User: The target is the protein component of ribonuclease P from Syntrophothermus, and the binder is an antibody Fv, numbered sequentially along each chain.

Target: MLKSDQRLRKRKDFEKVYSKGKKVFGRYLILYVGENAAGKNRYGIVASKKVGKAVIRNKSRRRVREVARTLDSKLRQGYDVIVIVKPLCREADFASVKSDYERLLKRSKLLK

Starting design: VH: EVKLVESGGGLVKPGGSLKLSCAASGFTFSEYAMSWVRQTPEKRLEWVATIFADGDNIYSLDSVKGRFTFFRDNARNTLYLQMSSLRSEDTAMYFCSRLAYGSKDGYWGQGTLVTVSS VL: DVLMTQTPLSLPVGLGDQASISCRSSQSLQLLPGLNFLEWYLQKPGQSPKLLIYKGSSRGSGVPDRFSGSGSGTDFTLKISRVEAEDLGVYYCFQSWGEHFTFGGGTKLEIK

Computed backbone of the complex, before any changes:
Amino acid sequence: MLKSDQRLRKRKDFEKVYSKGKKVFGRYLILYVGENAAGKNRYGIVASKKVGKAVIRNKSRRRVREVARTLDSKLRQGYDVIVIVKPLCREADFASVKSDYERLLKRSKLLK
Amino acid sequence: EVKLVESGGGLVKPGGSLKLSCAASGFTFSEYAMSWVRQTPEKRLEWVATIFADGDNIYSLDSVKGRFTFFRDNARNTLYLQMSSLRSEDTAMYFCSRLAYGSKDGYWGQGTLVTVSS
Amino acid sequence: DVLMTQTPLSLPVGLGDQASISCRSSQSLQLLPGLNFLEWYLQKPGQSPKLLIYKGSSRGSGVPDRFSGSGSGTDFTLKISRVEAEDLGVYYCFQSWGEHFTFGGGTKLEIK
């Protein structure tokens, strides 16, 4: 589970990542990545209504949050990362989502 | 004051080449994604490409891939578009833009006209 | 690609009238409640487009309060409460959600 201080919460912080950060697009996920001043990575996991009803969206977010937790120690620190769950993600297993996330992290140059 | 000034447009025959430039000032250019947007004679706006701050993250229309090369020089605060194999459908006013991307600040240059005459 | 459908294509109005322009997207543009990747632009004759509305409903800098944006997800509306001569031109909606950004086809606001 991601720690409380690893969660991106403020609307202004989300907006900064969109206006200044980079975007990388995957099969199950979209990543927006921007630098922060906190010295550690913070994660925002977003699922739109197209993913499904609230139960499905919450399940999808939890799975992506767990994937993010398992890889945090392998990443460069000091970044805000918004992970957007695409509708196809609801049909994917954990390993497929993790693989997609790793590929996007490499393309955004976050892997150590 | 943010300023974006495009140059390099002109009249060119099909198959020809042009290089567009956009000089930026009034903001820290190296921190922002920059875009090319074109407006056809029919007044339709069409996003052409976005080049993110590091210069390596580039997205563009499929119809221009292989013909248009996008790059930026952060040391000179300049955005570039190298066009080749030009077609009549590339005829448009080409704008340099720092698009808003969900923020209150969006800026566009005056545009430079590219005419591809068949 | 995200298809953006604007209606009407031409909107004749009298000065002082209310005007309403619709934009529909083929995919949801909503990231968070109140945060949609939808912008409205006005291009006056002979000028570059200028931002009117960002995030679906927020007015850009210097934009008069007679302009308002509403809607979310896939359906968005721009309203002008009292049309003035300086409001004439072509209005465009724009999405920055997808990998390729797209504009609506435009709505020409003109005097009857």
């Amino acid at each position: 589970m991601l720690k409380s201080d690893q969660r991106l919460r403020k609307r202004k912080d989300f907006e900064k990542v969109y206006s200044k950060g980079k975007k990388v697009f995957g099969r199950y996920l979209i990543l927006y990545v921007g630098e922060n001043a906190a010295g550690k990575n913070r994660y925002g996991i977003v699922a739109s209504k197209k993913v499904g009803k609230a139960v499905i969206r919450n399940k999808s977010r939890r799975r992506v949050r767990e994937v993010a937790r398992t890889l945090d120690s392998k990443l460069r620190q000091g970044y805000d990362v918004i992970v957007i769950v695409k509708p196809l993600c609801r049909e994917a297993d954990f390993a497929s989502v993790k693989s997609d996330y790793e590929r996007l992290l490499k393309r955004s140059k976050l892997l150590k | 004051e943010v300023k974006l000034v495009e140059s390099g447009g002109g009249l060119v025959k099909p198959g020809g080449s042009l290089k567009l430039s956009c000089a930026a000032s009034g903001f820290t250019f190296s921190e922002y994604a920059m875009s090319w947007v074109r407006q056809t004679p029919e007044k339709r706006l069409e996003w052409v490409a976005t080049i993110f701050a590091d210069g390596d993250n580039i997205y563009s229309l499929d119809s221009v891939k292989g013909r248009f090369t996008f790059f930026r020089d952060n040391a000179r605060n300049t955005l570039y578009l190298q066009m080749s194999s030009l077609r009549s459908e590339d005829t448009a006013m080409y704008f340099c833009s720092r698009l808003a991307y969900g923020s209150k600040d969006g800026y566009w240059g005056q545009g430079t006209l590219v005419t591809v005459s068949s | 690609d995200v298809l953006m459908t604007q209606t009407p294509l031409s909107l004749p109005v009298g000065l002082g009238d209310q005007a309403s322009i619709s934009c529909r997207s083929s995919q949801s543009l909503q990231l968070l409640p109140g945060l949609n990747f939808l912008e409205w632009y006005l291009q006056k004759p002979g000028q570059s487009p200028k931002l009117l509305i960002y995030k679906g409903s927020s007015r850009g800098s210097g934009v008069p309060d007679r302009f308002s944006g509403s809607g979310s997800g896939t359906d968005f509306t721009l309203k002008i409460s009292r049309v003035e001569a300086e409001d004439l031109g072509v209005y465009y909606c724009f999405q920055s959600w997808g990998e390729h950004f797209t504009f609506g086809g435009g709505t020409k606001l003109e005097i009857k």

What is the site like?

Model: It is rich in lysine, spanning the target's helical R11, E15, Y18, K20 and K50 and strand residues including K22, K23, F25, V46 and I84. All structures and binding effects here come from computation, not experiment.

User: The first trial is heavy-chain D54→N with light-chain W97→Y/E99→N. The aspartate pairs with target K22, while the tryptophan and glutamate rest on I84 and F25.

Model: This is a far poorer predicted binder, with no reliable pose. Losing the salt bridge or shrinking the packing side chains could be responsible.

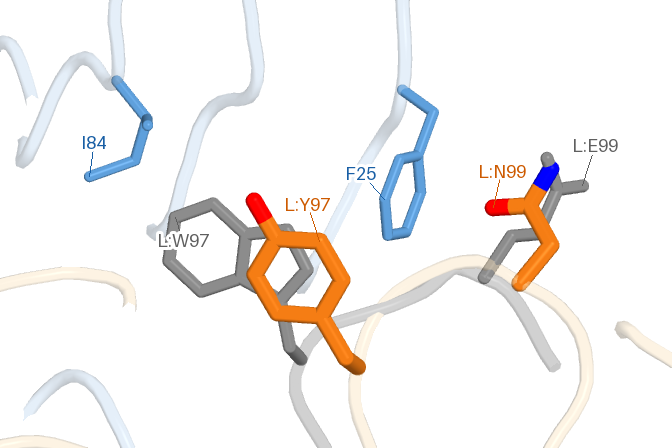
Light-chain W97→Y/E99→N near target F25 and I84, with old side chains gray, new ones orange and target residues blue. Here and below, any dashes link polar atoms that lie close in one sampled model; the discussion ignores those that don't recur across predictions.

User: What about heavy-chain Y101→V with light-chain L32→N? The tyrosine grazes target Y18, S19 and K23; the leucine lies against F14.

Model: Predicted binding is far poorer, and the placement is uncertain. Polar asparagine may suit a hydrophobic contact badly, though the mutations aren't separated.

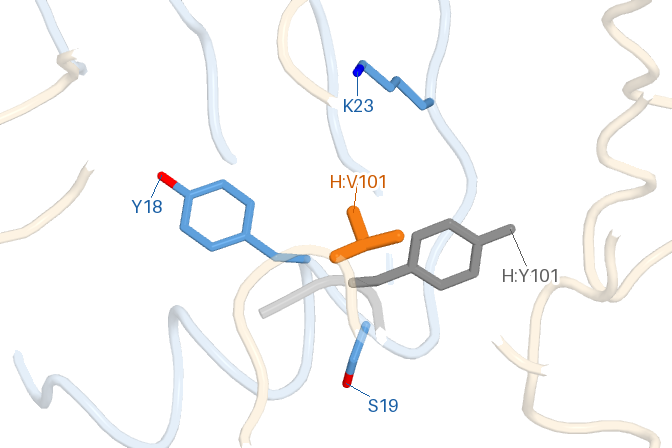
Heavy-chain Y101→V beside target Y18, S19 and K23.

User: And heavy-chain D56→E/Y59→L with light-chain S96→I? The aspartate pairs with target K109. The tyrosine and serine hydrogen-bond to K23's backbone, and the ring covers K23 and F25.

Model: Again a far poorer predicted binder results, without a dependable pose. Leucine and isoleucine lack hydroxyls, which may cost the hold on the target's strand.

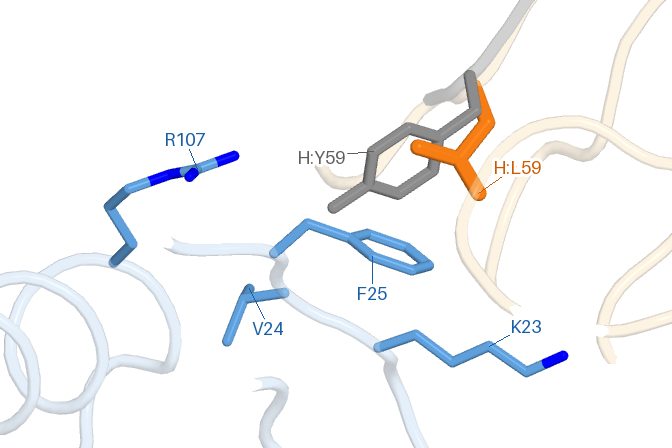
Heavy-chain Y59→L near target K23 and F25, with the variant laid onto the earlier pose.

User: How does light-chain L35→I/K55→N/F101→W fare? The lysine forms a salt bridge with target E15, the leucine brushes R11 and E15, and the phenylalanine skims K23.

Model: It is a poorer predicted binder. Isoleucine settles against target R11 and Y18, but tryptophan adds little, and light-chain P33 loses its backbone hydrogen bond to R11. Neutral asparagine cannot keep the salt bridge, a plausible cause.

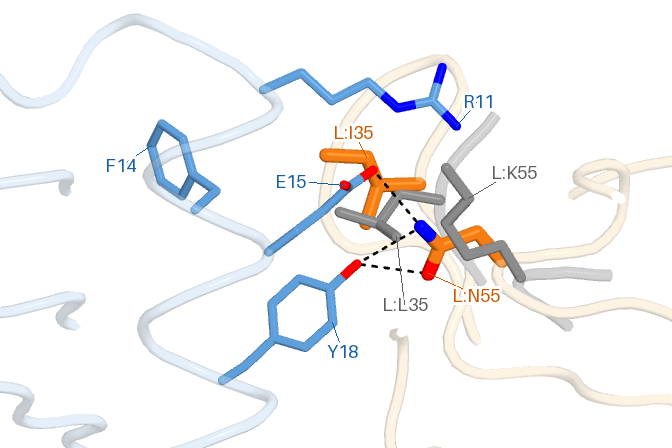
Light-chain L35→I/K55→N near target R11, E15 and Y18.

User: Take light-chain L35→Q/G98→N. The leucine has little contact with target R11 and E15, and the glycine little with F25.

Model: The prediction is far poorer, with no convincing arrangement. Such faint contacts don't explain it; the loops' shapes may be disturbed.

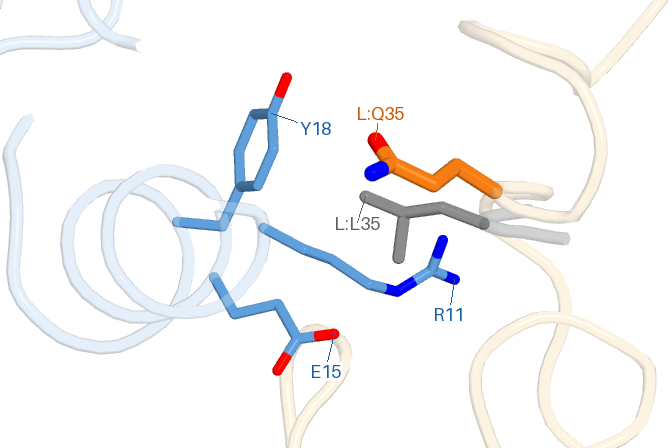
Light-chain L35→Q near target R11, E15 and Y18, with the variant laid onto the earlier pose.

User: What of heavy-chain E31→Q/Y32→P with light-chain L31→V? The first two hold target K20 by charge and packing; the leucine sits on V46 and I84.

Model: They make a poorer predicted binder. Neither new heavy-chain residue keeps a steady contact, and valine meets target Y18 instead. Contacts gained elsewhere apparently don't compensate for releasing both patches.

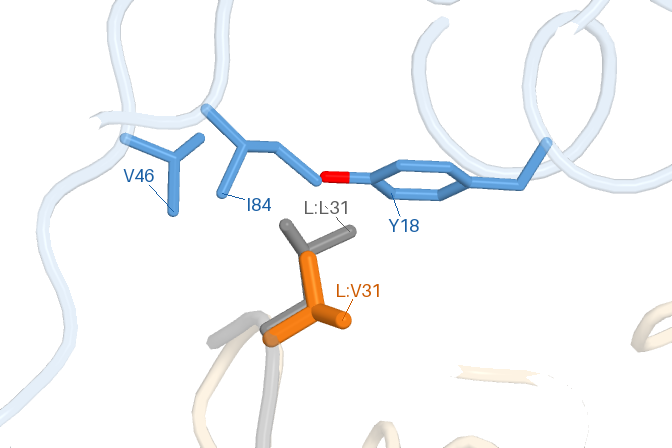
Light-chain L31→V among target Y18, V46 and I84.

User: Suppose heavy-chain Y101→T comes alone, replacing the ring that grazes target Y18, S19 and K23.

Model: That is a better predicted binder and becomes the best design so far. Threonine only brushes target Y18 and S19, and heavy-chain N57 loses its hydrogen bond to K23's backbone, so contacts don't explain the gain. The ring seems dispensable, casting suspicion on light-chain L32→N in the earlier pair.

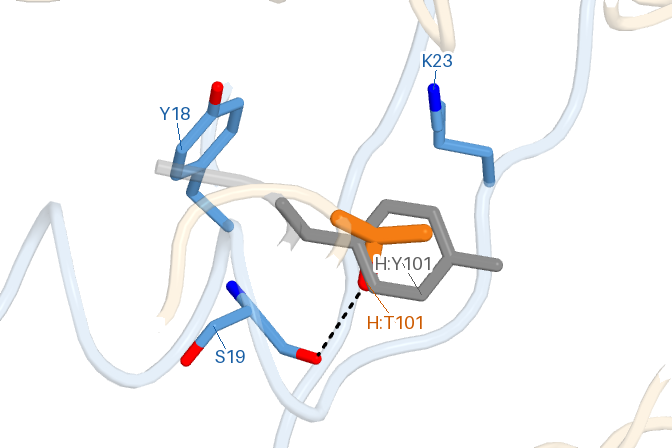
Heavy-chain Y101→T beside target Y18, S19 and K23.

User: On that background, what does light-chain P33→F/L35→I do? The proline's backbone hydrogen-bonds to target R11, and the leucine now leans on E15.

Model: Predicted binding is poorer, so threonine alone carries forward. Phenylalanine keeps the bond and touches target K10, R11 and F14, while isoleucine adds Y18. But light-chain L31 leaves target V46, perhaps because the loop shifts without its rigid proline.

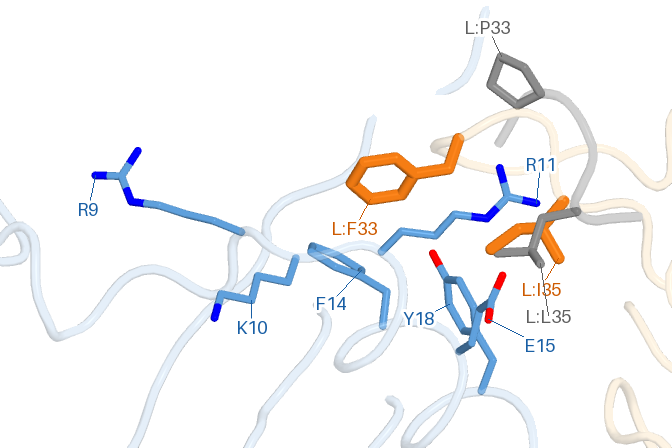
Light-chain P33→F/L35→I near target K10, R11, F14, E15 and Y18, with the old binder laid onto the new pose.

User: Consider light-chain L31→E/L32→Y. One leucine covers target V46 and I84, the other F14.

Model: The pair gives a far poorer predicted binder whose position is unresolved. Either charge or bulk could upset these hydrophobic contacts.

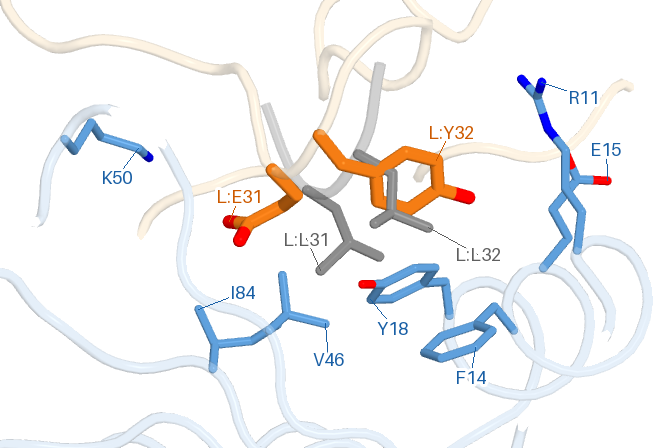
Light-chain L31→E/L32→Y near target F14, V46 and I84.

User: And light-chain L31→E by itself, at that contact with target V46 and I84?

Model: It too is a poorer predicted binder, though less severely. Glutamate keeps target I84 and forms a salt bridge with K50, but loses V46. Hydrophobic packing seems worth more here than the charge pair, and the tyrosine probably deepened the previous loss.

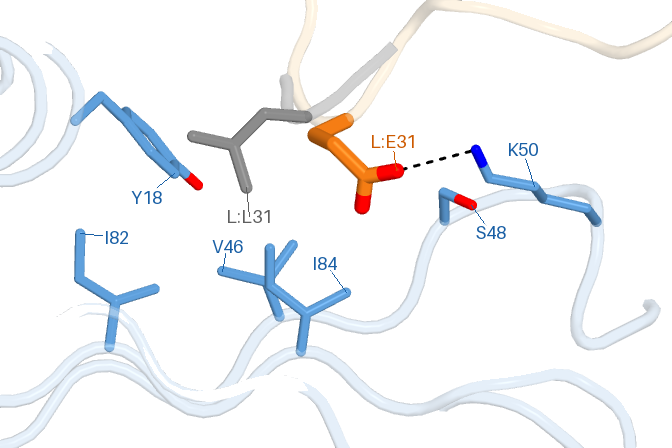
Light-chain L31→E near target V46, K50 and I84.

User: What happens with heavy-chain N57→G/S103→L? The asparagine rests on target K22, and the serine is just within reach of S19.

Model: A far poorer predicted binder emerges, lacking a trustworthy pose. Glycine may loosen its loop, or leucine may crowd the interface.

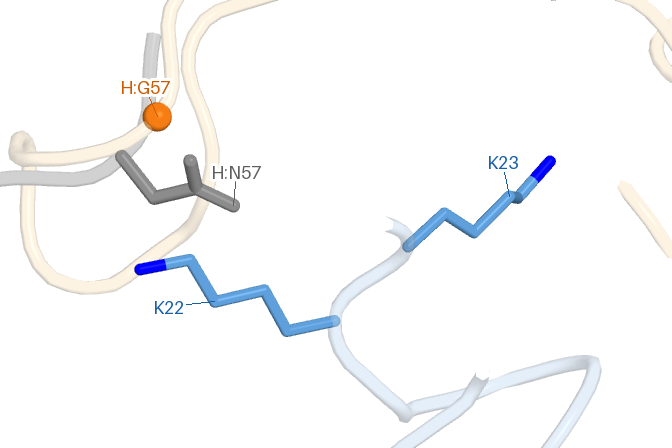
Heavy-chain N57→G beside target K22 and K23.

User: How about light-chain G34→V/L35→I? The glycine's backbone hydrogen-bonds to target R11, and the leucine contacts E15.

Model: Predicted binding is far poorer, with no settled placement. Earlier variants with this isoleucine retained a pose, so valine is the likelier cause, perhaps resisting a backbone shape that glycine allows.

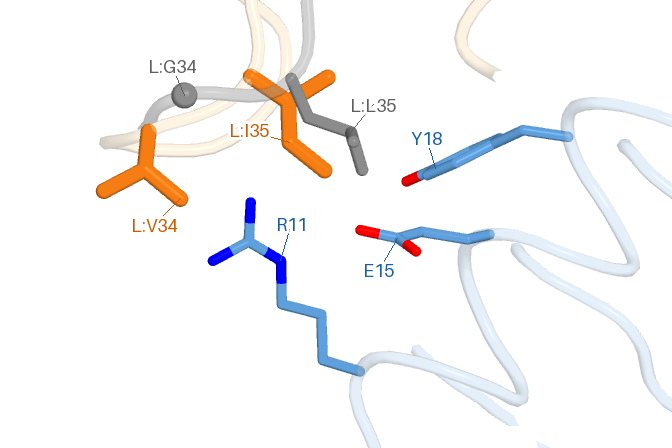
Light-chain G34→V/L35→I near target R11, E15 and Y18.

User: And light-chain L31→E/L32→G, replacing the leucines on target V46, I84 and F14?

Model: This is a far poorer predicted binder. Glutamate again reaches target K50 and I84, while glycine leaves F14 and merely skims S48. Since glutamate alone costs less, the second leucine appears important for packing or loop shape.

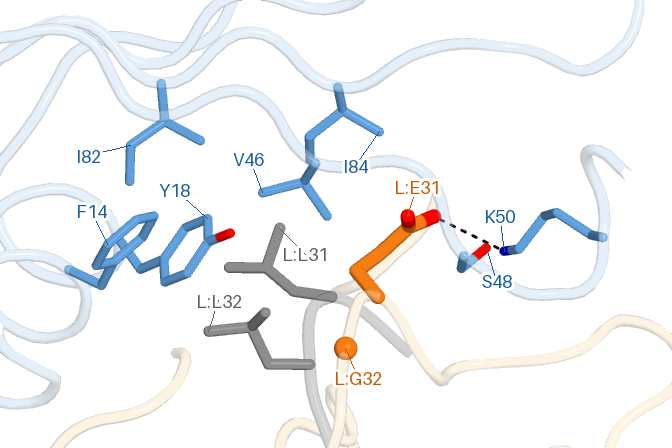
Light-chain L31→E/L32→G near target F14, S48, K50 and I84.

User: What about heavy-chain G102→V with light-chain F101→D? The glycine hardly meets target Y18 and S19, and the phenylalanine hardly meets K23.

Model: Together they yield a better predicted binder, now the best design so far. Valine nestles against target E15 and Y18, plausibly filling a gap, while aspartate stays marginal near K23; neither is tested alone. Heavy-chain N57 regains its hydrogen bond and light-chain L35 moves onto target Y18, although light-chain L32 and P33 lose their contacts with target F14 and R11.

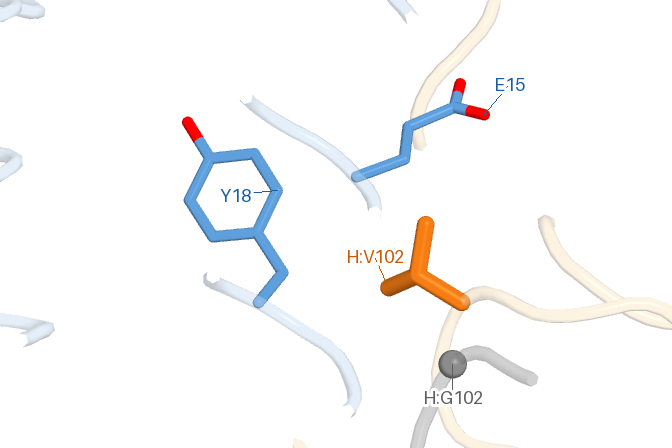
Heavy-chain G102→V beside target E15 and Y18.

User: From there, take heavy-chain D56→Y with light-chain S28→Y/E99→M. The aspartate forms a salt bridge with target K109, the serine touches K50 and makes a backbone hydrogen bond with it, and the glutamate lies on F25.

Model: The result is a better predicted binder, and all three carry forward. The tyrosines lie against target K109 and K50, giving up those polar bonds, and methionine keeps F25. Rings can cover a lysine's hydrocarbon stem and methionine suits an aromatic neighbor, but individual credit is unknown.

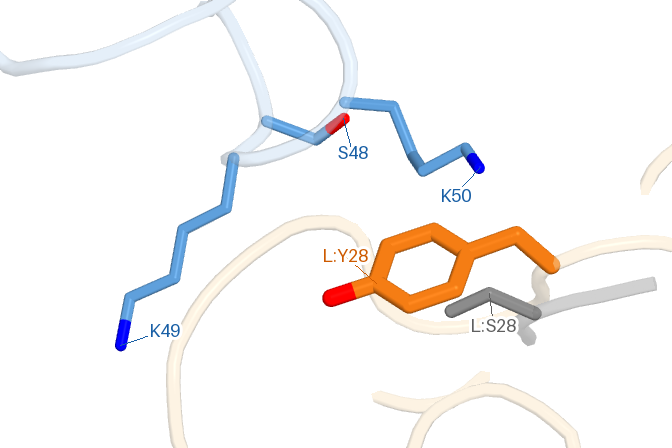
Light-chain S28→Y near target S48, K49 and K50.

User: Which design is best overall?

Model: That last one, with heavy-chain D56→Y/Y101→T/G102→V and light-chain S28→Y/E99→M/F101→D. It is a far better predicted binder than the start, with a confidently modelled interface.

Final design: VH: EVKLVESGGGLVKPGGSLKLSCAASGFTFSEYAMSWVRQTPEKRLEWVATIFADGYNIYSLDSVKGRFTFFRDNARNTLYLQMSSLRSEDTAMYFCSRLATVSKDGYWGQGTLVTVSS VL: DVLMTQTPLSLPVGLGDQASISCRSSQYLQLLPGLNFLEWYLQKPGQSPKLLIYKGSSRGSGVPDRFSGSGSGTDFTLKISRVEAEDLGVYYCFQSWGMHDTFGGGTKLEIK

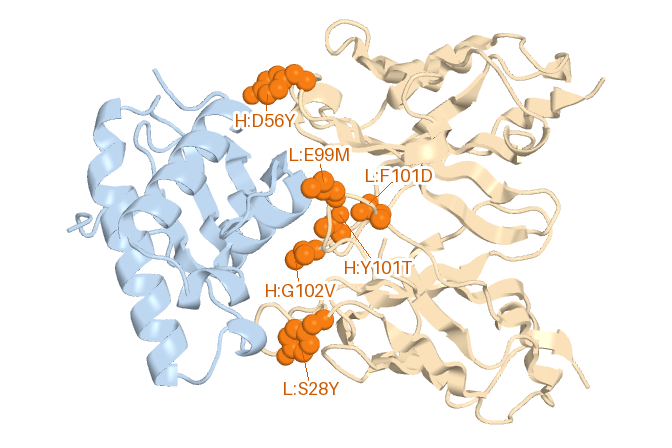
The final complex, with the target pale blue, the binder pale orange and side chains differing from the start as orange spheres.

User: What does this target want from a binder?

Model: The predictions favor leucines at light-chain 31 and 32, by target V46 and I84, and hydrophobic cover for target Y18 from light-chain L35 and F37 and heavy-chain V102. Along the target's strand, heavy-chain F52 packs, while heavy-chain N57 and Y59 and light-chain S96 hydrogen-bond to K23's backbone.

The favored design keeps salt bridges from heavy-chain E31 and D54 and light-chain K55 to target K20, K22 and E15. It also puts tyrosines on target K50 and K109, methionine on F25, and threonine at heavy-chain 101.

The predictions discourage charge at light-chain 31, replacing light-chain L32, and altering light-chain P33, G34 or G98, though most of this evidence comes from combined mutations.